Engineer: The target is an ATP-cone domain-containing protein from the Microgenomates group.

Target sequence: MKLWYDIEAMELMIRKRNGNLEPYDAEKIVRVTTAAGLRPIDASELAEKVTRWIELQAKKNPQVTSIQIRDKVFKELEKVNKYASGLYAWYQNLKDKKYTARD

Starting binder: QEEFEELSEEEMEAMLQEFEENGKDNKDPFKDFLKAVAKAQGEDIDKLSEEELEELAEKFIRAFLKHRGKNLKEFKKAMDDFDD

Folding the sequences together gives this model.
């Protein structure tokens, strides 16, 4: 039997926008995509695809960022549910206005 | 009434089709989303102020999420936790 905590401890640290490192948490992807209207099975499948992608990126470049994850989630959402991807983009645009309201 | 209380599958598919047609040439998915919402309401996006567009988008999003058994408050919380 695999030791679940050993996998988590070894694998995936994500660099946030502020430079801090946090453990990758695939459940956040499931929650946000489900909240955006995906069926639970589709949300889980999407999260698995993103996790596999992150694992590949981490082998090549240990600096996987939250921005990269956000962009990958959007790409997968576009394939599965255009309304959910639109909602996801809409809210990110509102947050970007908040952070980029220089004009 | 012009509110998004009920969205048929036909209306949802029509909006999706419009969104797909415009997404290729536009790197701003938010604009494409608002364009689809305005068309679903019979509005011309070019005639709406930014404030009117945001209000229209919020109405649609609430209707869409309600149709899926969700709500905007949960979505915003999940997004804030996901994307800090």
């Amino acid at each position: 039997m695999k030791l679940w905590y050993d996998i988590e401890a070894m694998e995936l640290m994500i660099r946030k926008r502020n430079g801090n490192l946090e453990p990758y948490d695939a459940e956040k992807i499931v929650r946000v995509t489900t909240a955006a209207g995906l069926r639970p099975i589709d949300a889980s499948e999407l999260a698995e695809k993103v996790t596999r992608w992150i694992e590949l990126q981490a082998k090549k470049n240990p600096q996987v960022t939250s921005i990269q994850i956000r962009d990958k989630v959007f790409k997968e959402l576009e394939k599965v549910n255009k309304y959910a991807s639109g909602l996801y983009a809409w809210y990110q645009n509102l947050k970007d206005k908040k952070y980029t309201a220089r004009d | 009434q012009e509110e998004f209380e009920e969205l048929s599958e036909e209306e949802m598919e029509a909006m999706l089709q419009e969104f797909e047609e415009n997404g290729k040439d536009n790197k701003d998915p938010f604009k494409d989303f608002l364009k689809a919402v305005a068309k679903a309401q019979g509005e011309d996006i070019d005639k709406l102020s930014e404030e009117e567009l945001e209000e229209l988008a919020e109405k649609f999003i609430r209707a869409f999420l309600k149709h899926r058994g969700k709500n905007l408050k949960e979505f915003k919380k999940a997004m804030d936790d996901f994307d800090d």

All structures and binding outcomes here are computed, not measured.

Does changing the binder's lysine 70 to glutamate improve binding?

Analyst: No, predicted binding is far worse. Lys70 sits in a loop against the target's Thr34, and with glutamate the model cannot place the binder reliably. The charge reversal may be responsible, but there are no dependable new contacts to inspect.

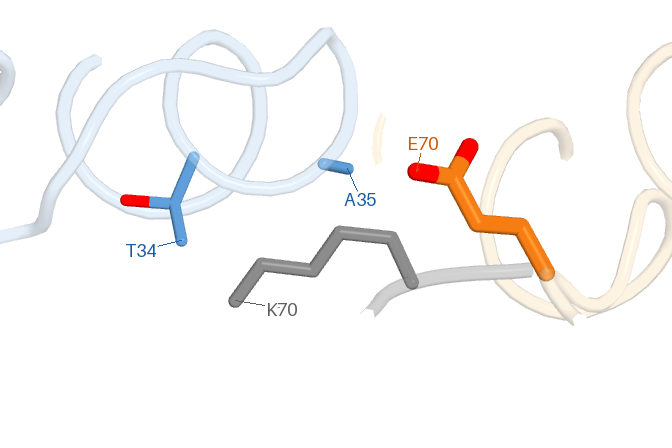
Lysine 70 to glutamate near Thr34 and Ala35, with the old side chain gray, the new one orange and target residues blue. In every panel, a dashed line is a polar contact in that particular model; the text follows the consensus of the predictions, so the two can differ.

Engineer: After glutamate 54 to methionine, how well does it bind?

Analyst: Probably about as well as before. This helix 4 position trades a salt bridge to the target's Lys97 for nonpolar contact with Trp90 and Leu94. The exchange may simply be even, and the parent sequence stays.

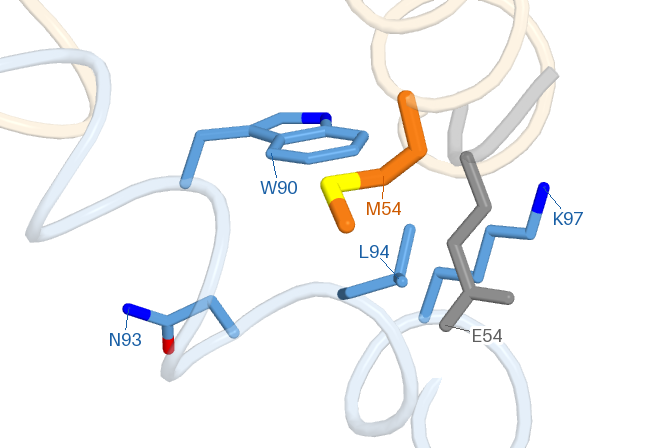
Glutamate 54 to methionine near the target's Trp90, Leu94 and Lys97.

Engineer: Up, down or flat for aspartate 25 to serine, glutamate 54 to isoleucine and phenylalanine 82 to leucine?

Analyst: Up, in the prediction, so this candidate becomes the parent sequence. Position 25 has no lasting target contact either way. Ile54 gives up the salt bridge and meets the target's Leu94. In helix 5, Phe82 lies among target residues including Ile29, Val32, Val73 and Tyr88, whereas Leu82 keeps only Lys28. That shrinking contact doesn't explain a gain, and no edit can be credited alone.

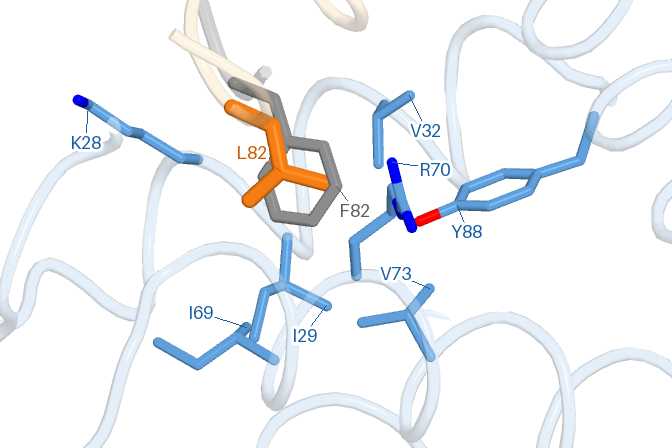
Phenylalanine 82 to leucine near the target's Lys28, Ile29, Val32, Val73 and Tyr88.

Engineer: Should I prioritize leucine 16 to asparagine, phenylalanine 75 to aspartate and lysine 76 to methionine?

Analyst: No, predicted binding collapses, leaving no trustworthy arrangement. In the parent sequence, Leu16 touches the target's Tyr83, Lys76 touches Tyr91, and Phe75 covers Val32, Ala35, Ala36, Leu87 and Tyr91. Burying a charge in that hydrophobic patch is a likely cost, though the edits aren't separated.

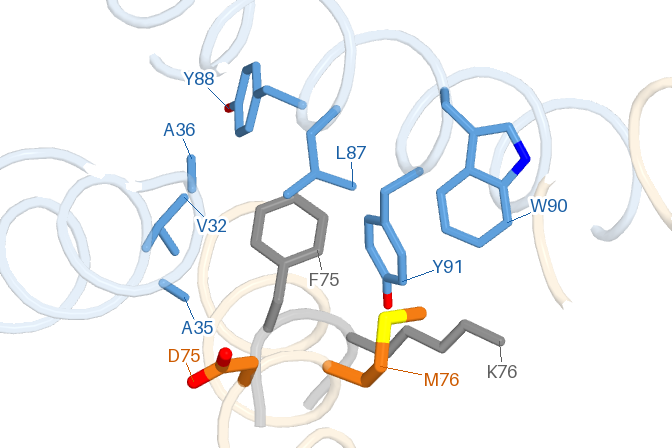
Phenylalanine 75 to aspartate and lysine 76 to methionine near the target's Val32, Leu87 and Tyr91.

Engineer: Do phenylalanine 33 to glutamine, glutamate 50 to serine and glutamate 51 to alanine favour or disfavour binding?

Analyst: They disfavour it in the model. Phe33, in helix 3, rests on the target's Tyr83, Gly86, Leu87 and Trp90, while polar Gln33 retains only Gly86. The glutamates hardly engage the target, so I suspect the lost ring.

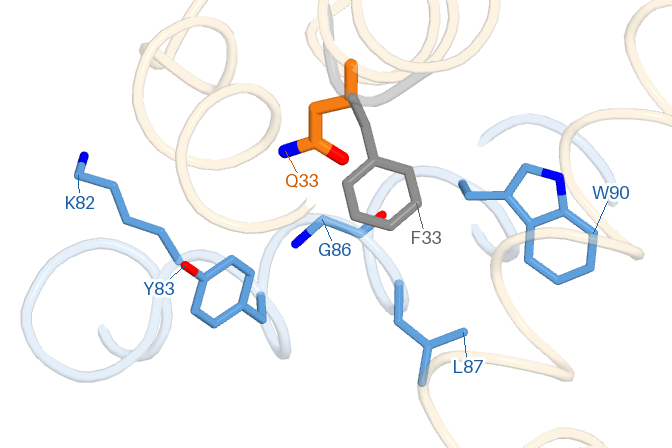
Phenylalanine 33 to glutamine near the target's Tyr83, Gly86, Leu87 and Trp90.

Engineer: Give a verdict on alanine 78 to isoleucine: tighter, looser or the same?

Analyst: About the same, as computed, so it isn't kept. Both side chains meet the target's Arg31 and Val32 from helix 5. The extra bulk apparently fits but reaches nothing new.

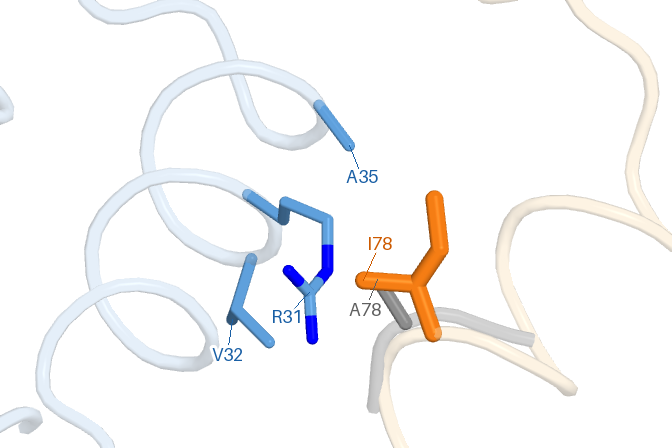
Alanine 78 to isoleucine near the target's Arg31, Val32 and Ala35.

Engineer: Does methionine 79 to tyrosine improve binding?

Analyst: Yes, predicted binding improves, and the edit joins the parent sequence. Tyr79, in helix 5, keeps methionine's contacts with the target's Val32, Tyr88, Tyr91 and Gln92, reaches Arg70 and Lys95, and hydrogen-bonds to Gln92. A broad ring with a polar tip seems suited to this mix of aromatic and polar neighbours.

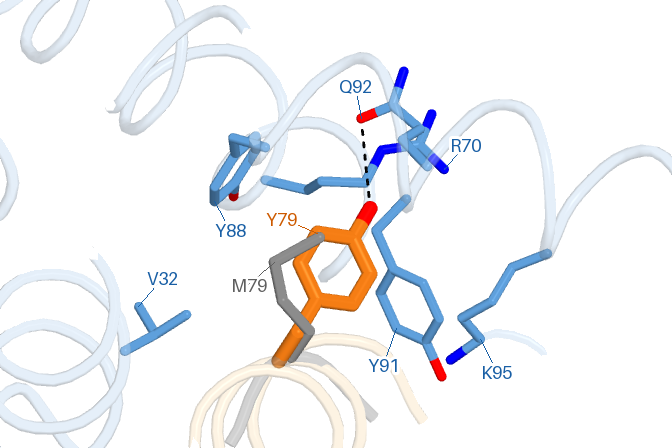
Methionine 79 to tyrosine near the target's Arg70, Tyr88, Tyr91, Gln92 and Lys95.

Engineer: How well does it bind after asparagine 26 to threonine and proline 29 to valine?

Analyst: Probably less well. Loop residue Asn26 only grazes the target's Glu78, while Thr26 reaches Phe74 and Ala89 and hydrogen-bonds with Gln92 and Asn93. Val29 keeps proline's contact with Phe74 and adds Ala89. These gains don't explain the decline; perhaps proline's rigidity helps shape helix 3.

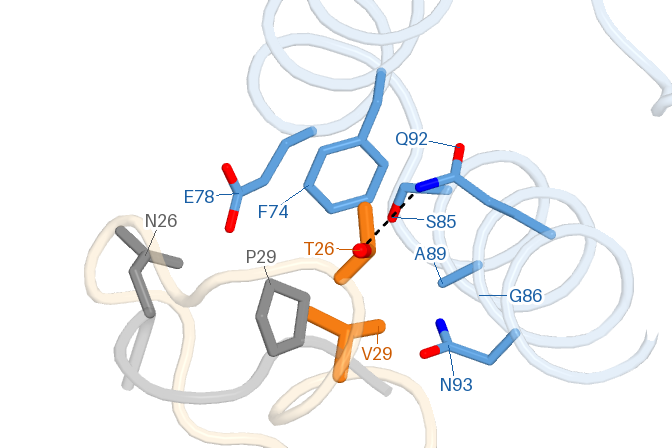
Proline 29 to valine and asparagine 26 to threonine near the target's Phe74, Ala89 and Gln92.

Engineer: Up, down or flat for phenylalanine 64 to alanine with aspartate 83 to threonine?

Analyst: Predicted binding goes up, and both edits enter the parent sequence. Ala64, in helix 4, still touches the target's Tyr83. Near the binder's end, Thr83 gives up salt bridges to Arg17 and Arg70 but makes backbone hydrogen bonds with Arg17 and Ser66. The binder's Asp84 switches its salt bridge from Lys16 to Lys95. The tail may settle better, though either edit could account for the gain.

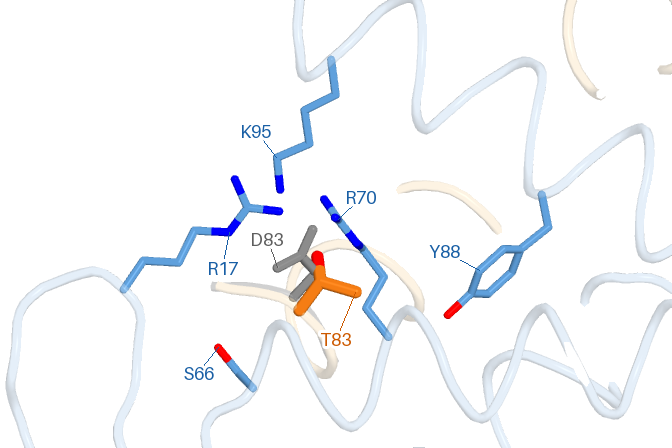
Aspartate 83 to threonine near the target's Arg17, Ser66, Arg70 and Lys95.

Engineer: Should I prioritize glutamate 20 to methionine, proline 29 to valine and isoleucine 61 to leucine?

Analyst: No, expected binding falls sharply. Met20 loses glutamate's hydrogen bond to the backbone of the target's Lys82, and Val29 leaves Phe74. Leu61 still touches Leu87 and Trp90 but drops a backbone hydrogen bond with Tyr83. Any of these could contribute.

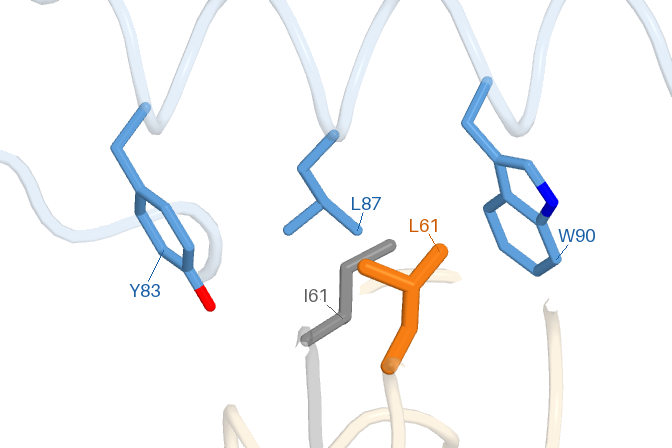
Isoleucine 61 to leucine near the target's Tyr83, Leu87 and Trp90.

Engineer: Comment on asparagine 26 to threonine, alanine 64 to leucine and tyrosine 79 to serine.

Analyst: Together they strongly disfavour predicted binding. Thr26 has no persistent contact, and Leu64 touches the target's Tyr83 as alanine does. Ser79 hydrogen-bonds to Gln92 but otherwise keeps only Tyr91, suggesting that a hydroxyl cannot replace the ring.

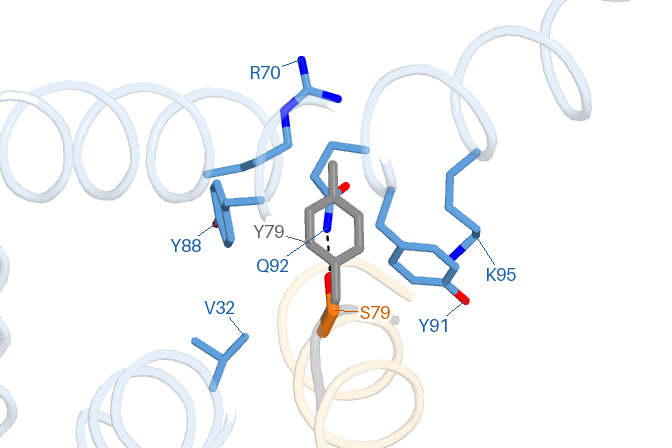
Tyrosine 79 to serine near the target's Tyr88, Tyr91 and Gln92.

Engineer: Tighter, looser or the same with proline 29 to valine and isoleucine 61 to leucine?

Analyst: Much looser, the model predicts, even with Glu20 intact. Val29 holds the target's Phe74, and Leu61 keeps Leu87, Trp90 and the Tyr83 hydrogen bond. Elsewhere, the binder's Ile54 and Lys70 lose their partners, but the edited positions' contacts don't explain so large a drop.

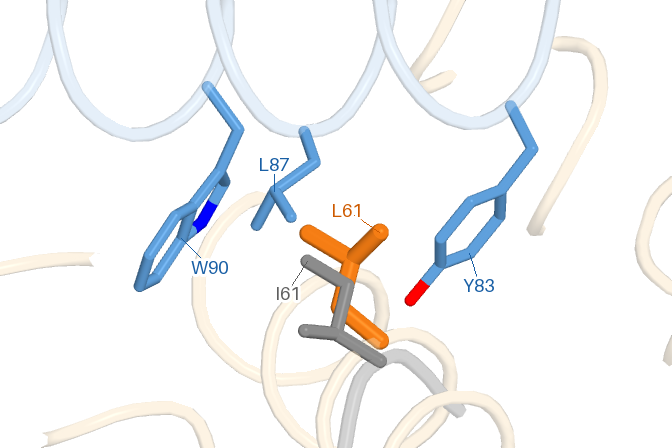
Isoleucine 61 to leucine beside the target's Tyr83, Leu87 and Trp90.

Engineer: Do lysine 39 to glutamate, leucine 72 to phenylalanine and tyrosine 79 to serine improve binding?

Analyst: No, computed binding is far worse. Position 39 stays off the interface. Position 72, in helix 5, shifts from the target's Trp90 to Tyr91, and Ser79 touches only Tyr91. Lost packing at 79 is a plausible cause, though Phe72 may contribute.

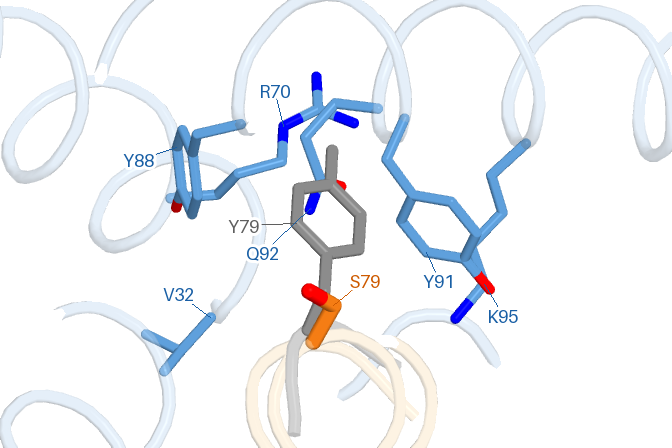
Tyrosine 79 to serine near the target's Val32, Tyr88 and Tyr91.

Engineer: After asparagine 26 to threonine and lysine 70 to methionine, how well does it bind?

Analyst: Probably less well than before. Thr26 makes no stable contact, and Met70 moves from the target's Thr34 to Ala35 and Gly37. Both replacements for Lys70 remove its positive charge, which may matter, although no salt bridge is seen and Thr26 confounds this comparison.

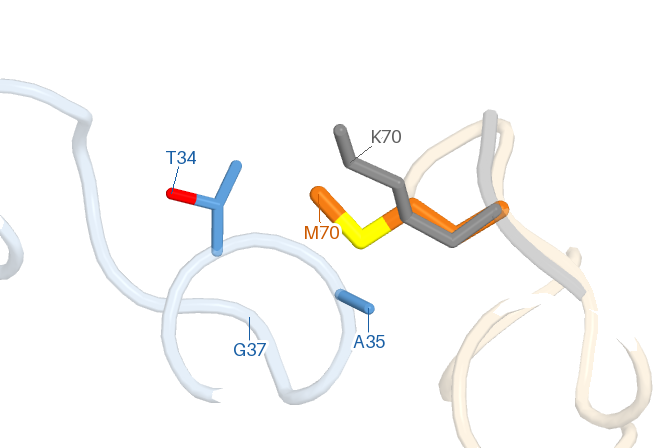
Lysine 70 to methionine near the target's Thr34, Ala35 and Gly37.

Engineer: Up, down or flat for glutamate 20 to methionine alone?

Analyst: Down, as modelled. From helix 2, Glu20 lies against the target's Lys82 and hydrogen-bonds to its backbone. Methionine merely brushes Asn81 and Lys82, so this spot appears to want a polar partner.

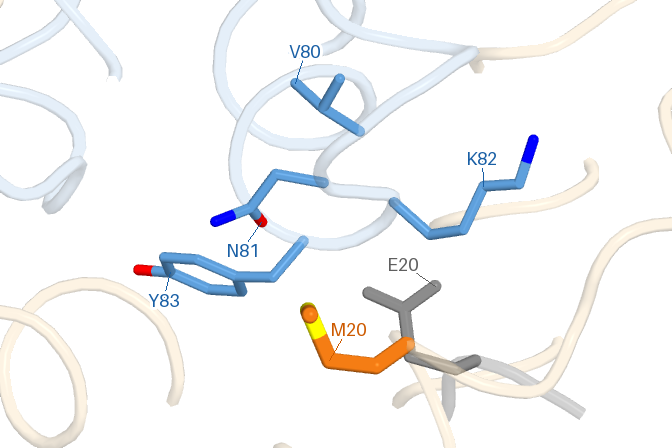
Glutamate 20 to methionine near the target's Asn81 and Lys82.

Engineer: Should I prioritize glutamate 9 to leucine, asparagine 26 to threonine and tyrosine 79 to serine?

Analyst: No, predicted binding drops steeply. Position 9 stays clear of the target, and position 26 skims Glu78 as before. Ser79 again keeps only Tyr91, while the binder's Asp84 loses hydrogen bonds to Arg17 and Ser66. The missing ring is the likeliest explanation.

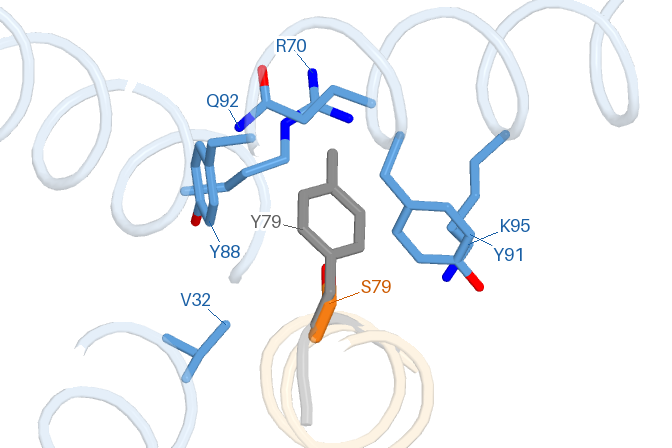
Tyrosine 79 to serine near the target's Arg70, Tyr91 and Lys95.

Engineer: Do isoleucine 61 to leucine, alanine 64 to leucine and lysine 70 to methionine favour binding?

Analyst: They heavily disfavour it in the prediction. Leu61 loses the hydrogen bond with the target's Tyr83, and the binder's positions 60 and 64 lose touch with that ring. Met70 moves from Thr34 to Ala35. Helix 4 may sit differently, but the blame can't be divided.

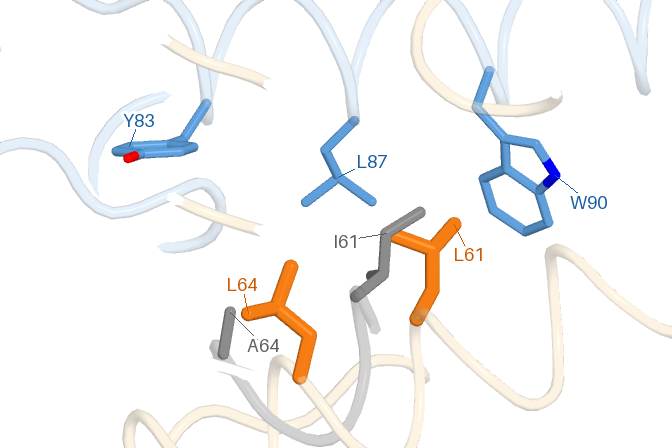
Isoleucine 61 to leucine and alanine 64 to leucine near the target's Tyr83, Leu87 and Trp90.

Engineer: What is the verdict on isoleucine 61 to leucine with tyrosine 79 to serine?

Analyst: Predicted to be much looser. Leu61 touches the target's Tyr83, Leu87 and Trp90 without the hydrogen bond, and Ser79 is again reduced to Tyr91. Both helices 4 and 5 may be less well anchored.

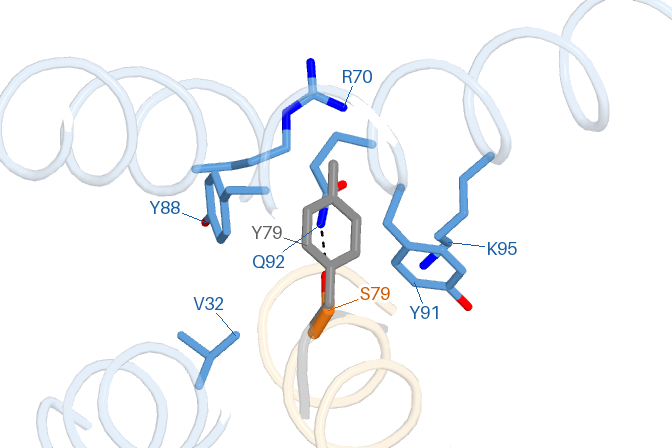
Tyrosine 79 to serine near the target's Tyr88, Tyr91, Gln92 and Lys95.

Engineer: Does isoleucine 61 to leucine alone improve binding?

Analyst: No, by itself it makes predicted binding far worse. Leucine keeps the target's Leu87 and Trp90 but loses the Tyr83 hydrogen bond, while the binder's Phe33 leaves Trp90 and Ile54 leaves Leu94. An earlier candidate keeps that bond and still fares badly, so I infer that isoleucine's branching near the backbone matters for fit. This edit could explain the decline of every candidate carrying it, making its companions hard to judge.

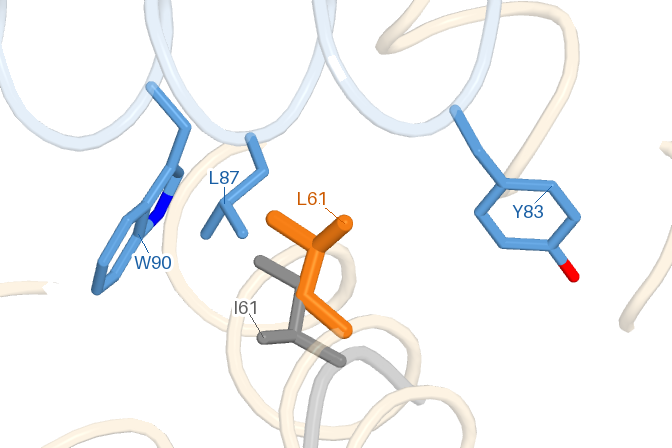
Isoleucine 61 to leucine alone, near the target's Tyr83, Leu87 and Trp90.

Engineer: Which design is best overall?

Analyst: The current parent sequence, which adds Ser25, Ile54, Ala64, Tyr79, Leu82 and Thr83 to the start. It is predicted to bind far better, with a confidently modelled interface.

Final binder: QEEFEELSEEEMEAMLQEFEENGKSNKDPFKDFLKAVAKAQGEDIDKLSEEELIELAEKFIRAALKHRGKNLKEFKKAYDDLTD

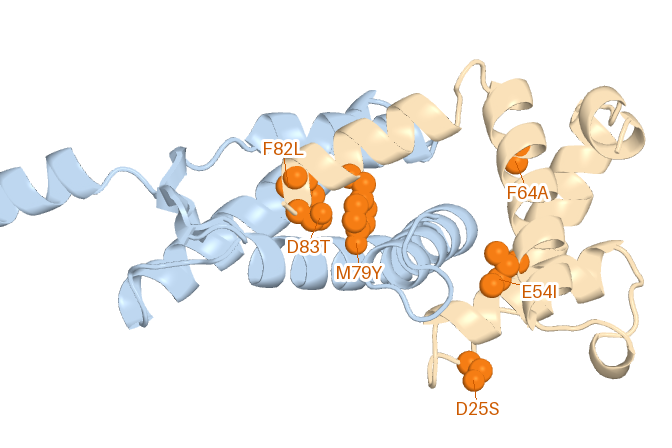
The final complex, with the target pale blue, the binder pale orange and side chains that differ from the start as orange spheres.

Engineer: What does this target want from a binder?

Analyst: The predictions favour hydrophobic coverage of the target's Tyr83, Leu87, Trp90 and Tyr91 and the nearby Val32 patch. The clearest evidence supports the binder's Ile61, a large aromatic side chain at 79, and Glu20 as a polar partner for the target's Lys82. Phe33, Phe75 and Pro29 also look worth keeping, though their evidence comes from combined edits. Around the edge, the predictions support Lys70 and a polar tail whose aspartates pair with the target's Lys28, Arg31 and Lys95. Binder positions 54 and 78 tolerate some nonpolar variation.

They argue against leucine at 61, glutamate at 70, methionine at 20, and probably small or polar replacements for the rings at 33, 75 and 79.